The starting design was an antibody Fv directed at a DUF3862 domain-containing protein from Agathobaculum faecis, whose sequence here may represent a single domain. All structures and binding effects were computed, and none was tested experimentally.

Target: MIIWLLWTSFSPFSSNIKDDGLVTLSEYNSIQNGMTYSEVIDIFGSDGENLSSVTIGDEQYHTEIYSWDGNGSLGANCNITFQGGKVVAKAQIGLE

Starting design: VH: QVQLQQSRAELARPGASVKMSCKASGYNFKHWSIQWVKQRPGQALEWIGYISPRSGNTKNNQKFKDKATLTADKSSSTAYMQLSSLTSDDSAVYYCARRIYGFGYWGQGTTLTVSS VL: DIVLTQSPAILSVTPGDSVSLSCRASQSIGRHLHWYQQRSHESPRLLITYASKLLSGIPSRFSGNGSGTDFTLNINSVETEDFGMYFCQQIDLLITTFGGGTKLEIK

Folding the sequences together gives this model.
Amino acid sequence: MIIWLLWTSFSPFSSNIKDDGLVTLSEYNSIQNGMTYSEVIDIFGSDGENLSSVTIGDEQYHTEIYSWDGNGSLGANCNITFQGGKVVAKAQIGLE
Amino acid sequence: QVQLQQSRAELARPGASVKMSCKASGYNFKHWSIQWVKQRPGQALEWIGYISPRSGNTKNNQKFKDKATLTADKSSSTAYMQLSSLTSDDSAVYYCARRIYGFGYWGQGTTLTVSS
Amino acid sequence: DIVLTQSPAILSVTPGDSVSLSCRASQSIGRHLHWYQQRSHESPRLLITYASKLLSGIPSRFSGNGSGTDFTLNINSVETEDFGMYFCQQIDLLITTFGGGTKLEIK
Repeated sequence: MIIWLLWTSFSPFSSNIKDDGLVTLSEYNSIQNGMTYSEVIDIFGSDGENLSSVTIGDEQYHTEIYSWDGNGSLGANCNITFQGGKVVAKAQIGLE
Repeated sequence: QVQLQQSRAELARPGASVKMSCKASGYNFKHWSIQWVKQRPGQALEWIGYISPRSGNTKNNQKFKDKATLTADKSSSTAYMQLSSLTSDDSAVYYCARRIYGFGYWGQGTTLTVSS
Repeated sequence: DIVLTQSPAILSVTPGDSVSLSCRASQSIGRHLHWYQQRSHESPRLLITYASKLLSGIPSRFSGNGSGTDFTLNINSVETEDFGMYFCQQIDLLITTFGGGTKLEIK
């Protein structure tokens, strides 16, 4: 018996995860201000790519922008801006 | 099923370098970072860093900035960690992991022994 | 960096005892704390995510609570397979820290 098969016995969380990791417009629209990165990737089903990271003064103003590839037109994507670890802005192009 | 298969145990001399691997299967490798973790015998888990397979971008714990070099090969769905200038303090089990929620998926670990 | 402090470092108990393991964060992390079990010679296993959400397949004798800076892992009626190390973890934007661990051992 494969040890991996025993360890990966089926979880409700695992069965809900998208395989392709491409963000849909519906998933993007469900992102709200105040969400954490963890909550965002639980919805998107993939890690983001860090585009920038800056801290001005206090850690509560630490700002990072992450990008995800999207489902839809060629080059569809979105960006989510986190400040102090929480969503403060989002933008998308071409998502479906 | 998601699986992270790590390379076999390594024995090395002080001052050498080693490169260990983490082969991923059961998911789209380029869309999830690979996390690396160190654990000395009987000790806590230490986060080393991550690599984004999509871009090759990395982030390391400052403690490991000059020790660990993280790379990935999308065509083989394999992440790598090279440890340089080995000392006895580098003797540990090294894990790769993938985030979902917390670290939901872990490799079986690669044991590194550094001895004279 | 966020420091996670676990206590006690070692907890010696008899099977059937109920126990609580503590994890304290150096600053508020909301509910973004995860708990792991690690048996001897095994990889860590995720038990609880988001302070209190028990993963499928984890026995219901495990539970977690807390928010902000103070978190607790509870094991109601410890069984022999529960002995080992327990770690807490926080993750912020892909960057993580682990607590020092609590060893749960047989008295």

Numbering is sequential along each chain; H: and L: mark heavy- and light-chain residues, and target residues have no prefix. CDR-H1 lay along the target loops at Asp20–Gly21 and Gly45–Asp47. In CDR-H2, H:Arg54 formed a salt bridge with Asp69 and H:Ser55 hydrogen-bonded to Glu49. CDR-H3 and the light chain covered the helix spanning Tyr37–Asp42 and also reached Phe13 and Ile17.

## Candidate 1

L:His32Gln left predicted affinity essentially unchanged. This CDR-L1 histidine had hydrogen-bonded to Thr36 and rested against Glu39. Glutamine kept the bond but lost the Glu39 contact, suggesting that the ring was dispensable. The starting design was retained.

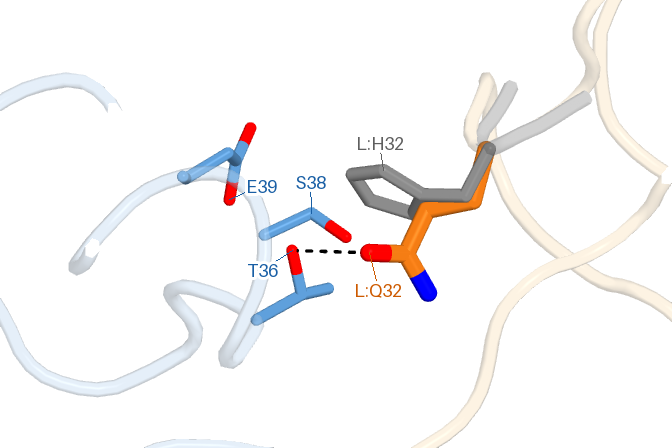
L:His32Gln with target Thr36, Ser38 and Glu39; close-ups show the old side chain in gray, the new in orange and target residues in blue. These views use one predicted model apiece and draw its polar contacts as dashes; the discussion ignores those that don't recur across predictions.

## Candidate 2

Together, H:Tyr101Phe and H:Gly104Ser were expected to have little effect on affinity. The CDR-H3 tyrosine had touched Phe13 and Asp42. Phenylalanine instead met Trp7 and Phe10–Pro12, while staying against Asp42 and bonding to it through its backbone. Position H:104 engaged the target in neither form. The broader contact brought no net benefit, and neither mutation was kept.

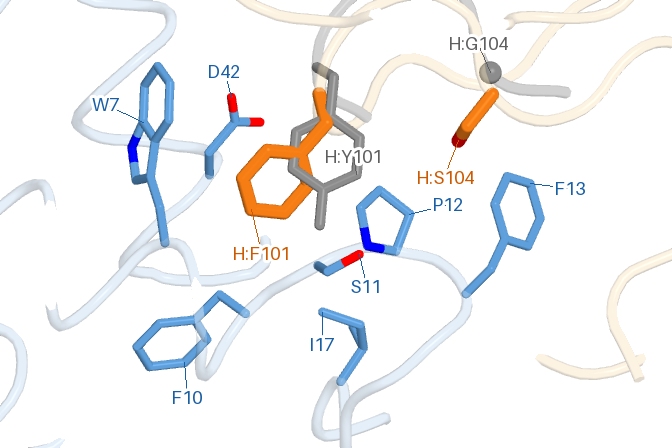
H:Tyr101Phe and H:Gly104Ser with target Trp7, Phe10–Phe13, Ile17 and Asp42.

## Candidate 3

H:His31Gly was predicted to boost binding. The CDR-H1 histidine had leaned on Asp20 and Gly21 and bonded to the Asp20 backbone; glycine preserved only the main-chain hydrogen bond with Asp47. The Fv repositioned, with H:Asn28 now bonding to the Asp20 backbone and H:Tyr101 to Asp42, although H:Ile100 left Ile17. Removing the side chain may have let the loop settle more comfortably. This became the best design so far.

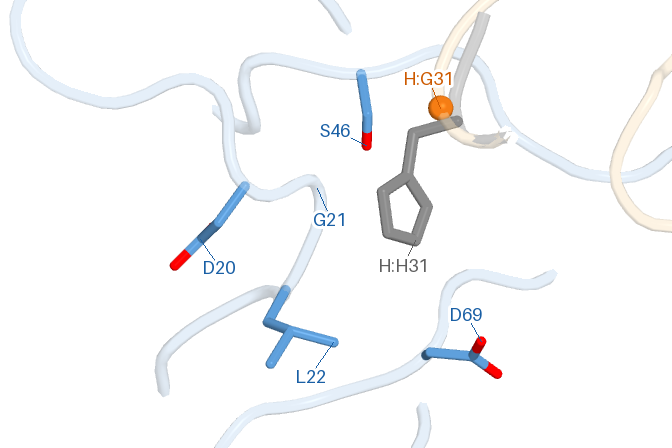
H:His31Gly with target Asp20, Gly21, Leu22, Ser46 and Asp69.

## Candidate 4

With H:Tyr101Phe and L:Ser56Pro, predicted affinity decreased relative to the best design so far. Phenylalanine gave up the Ser38 contact and traded the side-chain bond to Asp42 for a backbone one, while reaching Ile3, Trp7 and Pro12. In CDR-L2, proline met Trp7 where serine had only grazed Phe10 and Pro12. The Fv moved, and L:Leu93 lost Phe82. Either mutation could have been responsible, and both were dropped.

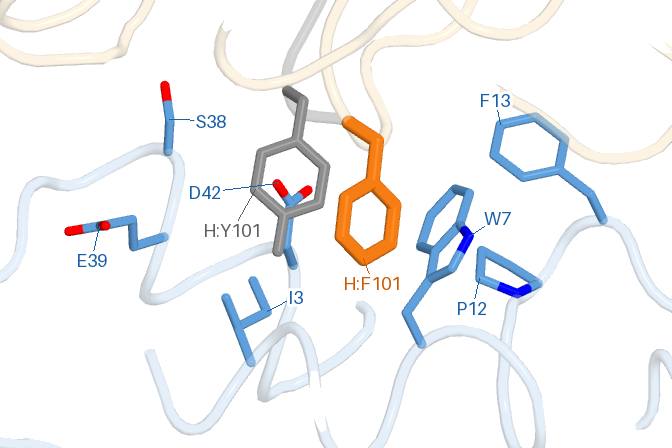
H:Tyr101Phe with target Ile3, Trp7, Pro12, Phe13, Ser38, Glu39 and Asp42.

## Candidate 5

L:Leu55Met was expected to reduce affinity and was not retained. The CDR-L2 leucine had rested against Pro12, whereas methionine found no lasting partner and the binding orientation changed. The branched, less flexible leucine may have supported this edge of the interface better.

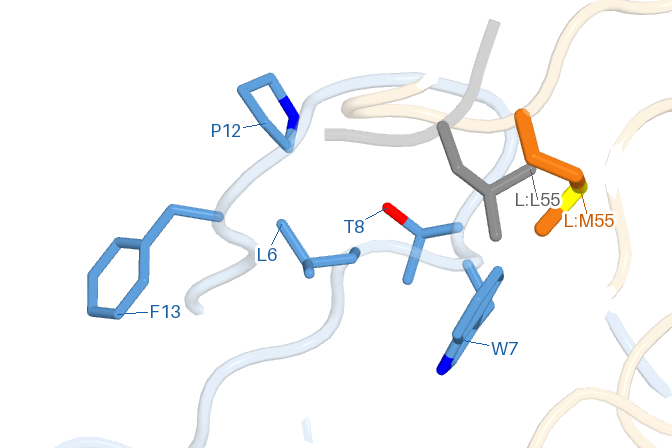
L:Leu55Met with target Leu6, Trp7, Thr8, Pro12 and Phe13.

## Candidate 6

The pair H:Arg98Lys and L:Leu93Ile was predicted to diminish binding. Neither arginine nor lysine at H:98 held a consistent target contact. In CDR-L3, isoleucine kept leucine's partners Tyr37, Glu64 and Phe82 and added Tyr66, but the Fv shifted and H:Asn57 lost its hydrogen bond to Glu49. The contacts did not reveal which conservative change was costly, and both were discarded.

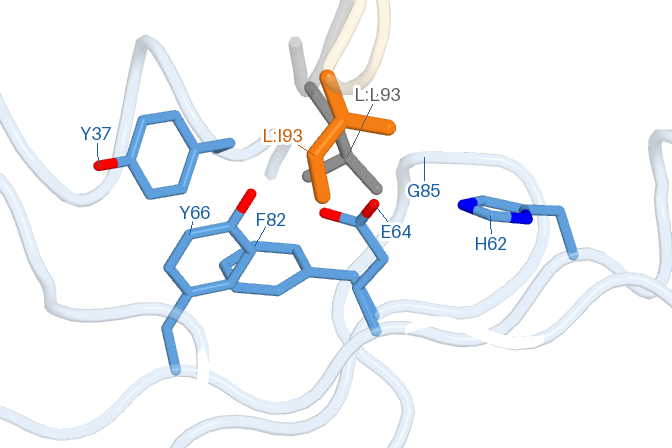
L:Leu93Ile with target Tyr37, His62, Glu64, Tyr66, Phe82 and Gly85.

## Candidate 7

Predicted affinity decreased when the reversion H:Gly31His was combined with H:Tyr101Val. Histidine returned to Asp20 and Gly21, and the bond from H:Asn28 to Asp20 disappeared as the Fv moved. Valine only brushed Ser38, forfeiting tyrosine's contacts with Phe13 and Asp42. Undoing the earlier gain and shortening H:101 could each have contributed. Neither was kept.

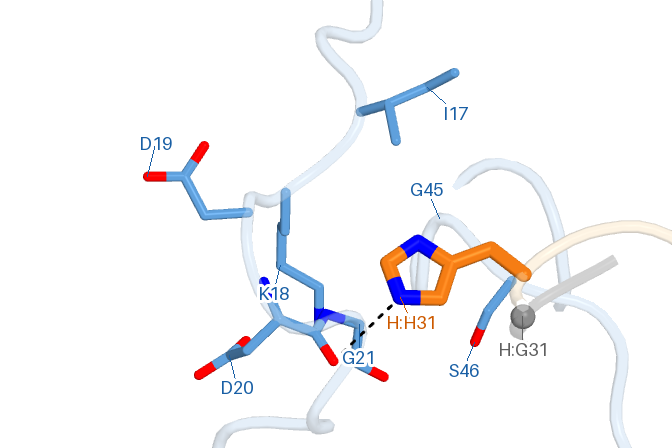
H:Gly31His with target Ile17–Gly21, Gly45 and Ser46.

## Candidate 8

H:Ser55Thr was expected to reduce affinity sharply and was rejected. The CDR-H2 serine had hydrogen-bonded to Glu49, on a target strand. Threonine also has a hydroxyl, but the complex could not be modelled reliably, so its contacts were unknown. Its extra methyl group may have crowded the site or disturbed the loop.

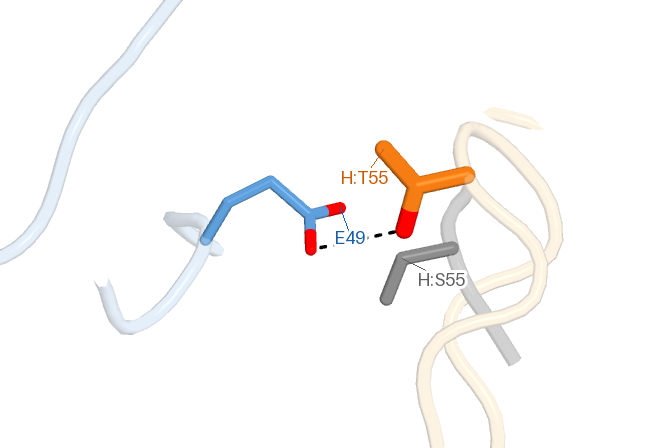
H:Ser55Thr with target Glu49.

## Candidate 9

H:Tyr101Glu with L:Leu94Tyr was predicted to diminish binding greatly. The tyrosine at H:101 had bonded to Asp42, and the CDR-L3 leucine had lain against Tyr66. No dependable binding arrangement emerged for the mutant. Glutamate might have been repelled by Glu39 and Asp42, or the new tyrosine might have been too bulky. Both were dropped.

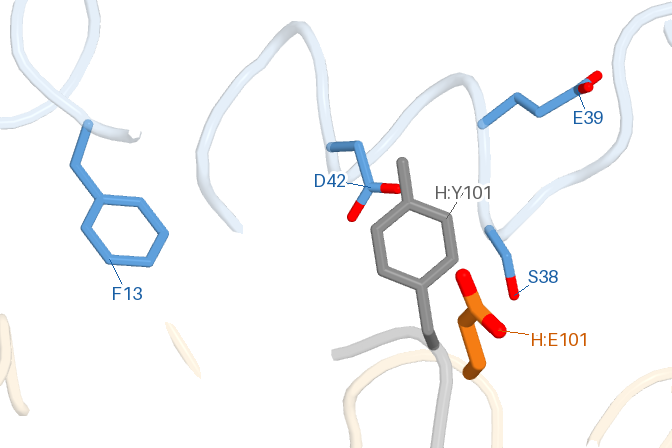
H:Tyr101Glu with target Phe13, Ser38, Glu39 and Asp42.

## Candidate 10

Predicted affinity increased with H:Ile100Arg. In place of isoleucine's contact with Phe13, the CDR-H3 arginine formed a salt bridge with Asp19, bonded to the backbones of Lys18 and Asp42, and lay against Gly45. As the Fv readjusted, H:Arg98 also paired with Asp19, while H:Ser33 lost its side-chain bond to Asp47. A long, positive hydrogen-bond donor probably suited this acidic patch and the carbonyls near the helix end. This became the best design so far.

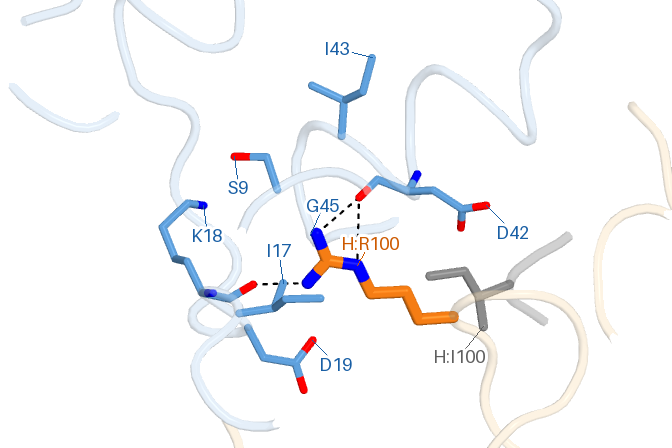
H:Ile100Arg with target Ser9, Ile17, Lys18, Asp19, Asp42, Ile43 and Gly45.

## Candidate 11

Combining H:Ser52Arg and H:Arg100Ser was expected to reduce affinity markedly. The CDR-H2 serine had bonded to Glu49, and the arginine at H:100 had linked Asp19 with the Asp42 backbone. The mutant's placement was too uncertain to interpret. Serine was probably too short to span that gap, and arginine at H:52 may have been too large despite its complementary charge. Neither was retained.

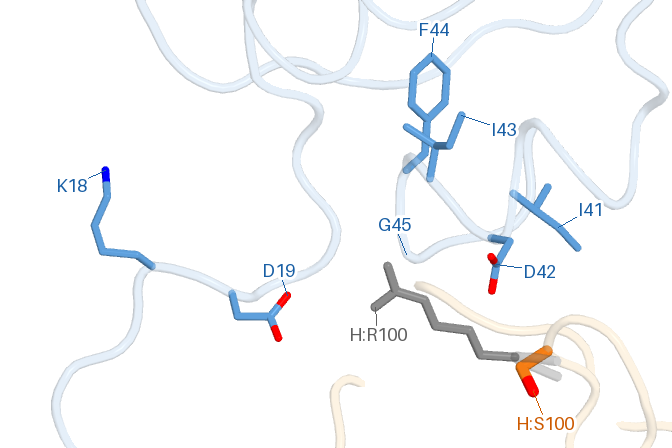
H:Arg100Ser with target Lys18, Asp19 and Ile41–Gly45.

## Candidate 12

L:Gly30Asp made no appreciable difference to predicted affinity. The CDR-L1 glycine had no persistent partner, whereas aspartate formed a salt bridge with Lys86. Exposed ion pairs often yield little because water competes for both charges, which may have applied here. Glycine was kept.

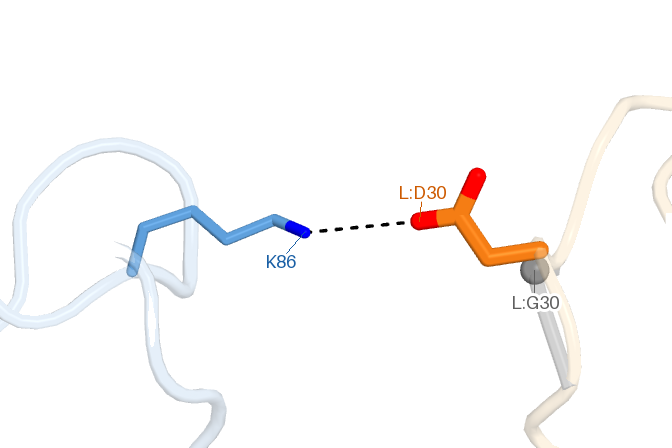
L:Gly30Asp with target Lys86.

## Candidate 13

H:Ser33Phe and L:His32Asp were jointly predicted to boost binding. The CDR-H1 phenylalanine preserved serine's backbone bond to Asp47 and laid its ring against Asp47 and Glu49. The CDR-L1 aspartate bonded to Ser38, whereas histidine had engaged Thr36. H:Asn57 lost its bond to Glu49, and H:Arg100 its bond to Lys18. Fuller surface coverage, a hydrogen-bond acceptor near the start of the helix, or both may have helped. Both mutations entered the best design so far.

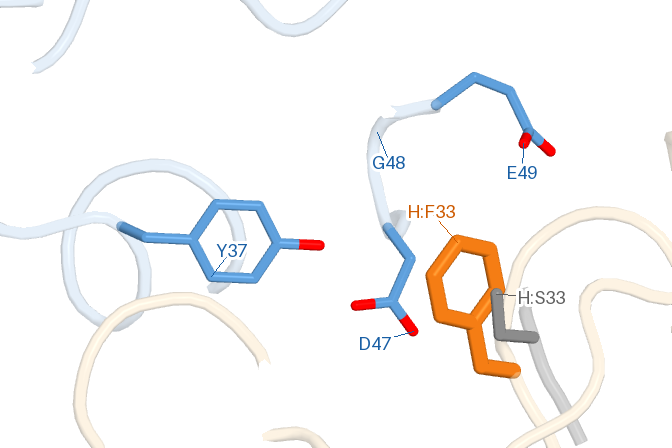
H:Ser33Phe with target Tyr37, Asp47, Gly48 and Glu49.

## Candidate 14

Predicted affinity decreased steeply with L:Ile91Arg, which was rejected. The CDR-L3 isoleucine had only skimmed Ser38, and arginine approached Asp42 without forming a salt bridge. H:Phe33 lost Glu49, and L:Leu94 lost Tyr37 and Tyr66, although new contacts with Trp7 appeared. A bulky, unpaired charge may have unsettled the neighboring loops.

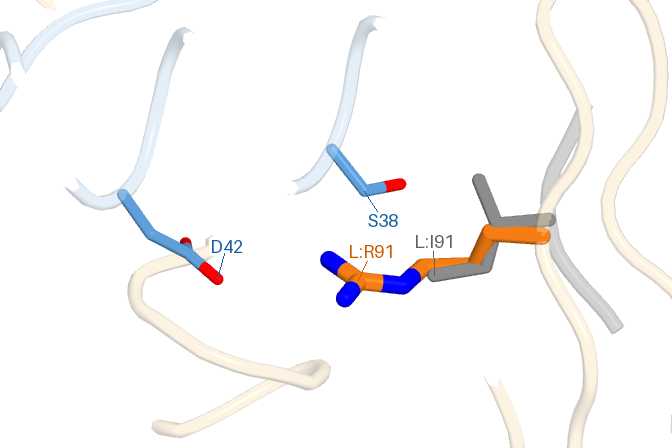
L:Ile91Arg with target Ser38 and Asp42.

## Candidate 15

L:Leu54Ile was expected to leave affinity about the same and was not adopted. Neither side chain at this CDR-L2 position engaged the target. H:Arg100 regained its bond to the Lys18 backbone, without evident benefit.

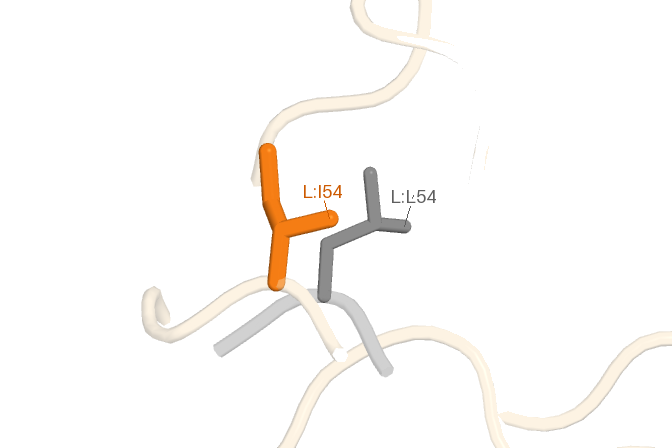
L:Leu54Ile, with no target residue near enough to be drawn.

## Final design and target preferences

Candidate 13 was the best design overall, carrying H:His31Gly, H:Ser33Phe, H:Ile100Arg and L:His32Asp. Its interface was modelled with confidence, and its predicted affinity was far above that of the starting design.

Final design: VH: QVQLQQSRAELARPGASVKMSCKASGYNFKGWFIQWVKQRPGQALEWIGYISPRSGNTKNNQKFKDKATLTADKSSSTAYMQLSSLTSDDSAVYYCARRRYGFGYWGQGTTLTVSS VL: DIVLTQSPAILSVTPGDSVSLSCRASQSIGRDLHWYQQRSHESPRLLITYASKLLSGIPSRFSGNGSGTDFTLNINSVETEDFGMYFCQQIDLLITTFGGGTKLEIK

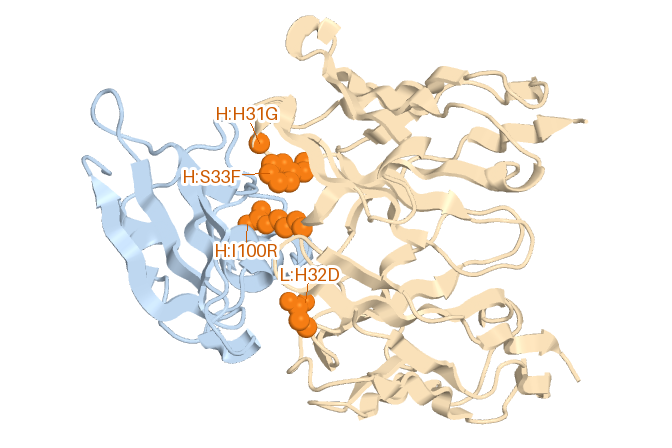
The final complex, with the target in pale blue, the binder in pale orange and side chains differing from the start as orange spheres.

The predictions favored a close fit to an acidic surface and its exposed backbone. Along Gly45–Glu49, that meant glycine at H:31, tryptophan at H:32 and main-chain bonds to Asp47, with small serines at H:52 and H:55 bonding to Glu49 and H:Arg54 pairing with Asp69. At the helix, arginine was preferred at H:100, where its bond to the Asp42 backbone persisted in the final model although the Asp19 salt bridge did not. H:Arg99 bonded to Ser38, H:Tyr101 and L:Tyr50 held Asp42, and the leucines at L:93 and L:94 covered Phe82, Tyr37 and Tyr66. Phenylalanine at H:33 and aspartate at L:32 were supported only as a pair.

The predictions argued against threonine at H:55, methionine at L:55 and arginine at L:91. Less certainly, since these were tried only alongside other mutations, they disfavored valine or glutamate at H:101 and arginine at H:52. Extra contact with the target's hydrophobic N-terminal segment or with Lys86 brought no predicted gain, and positive charge appeared useful only where it had room and partners.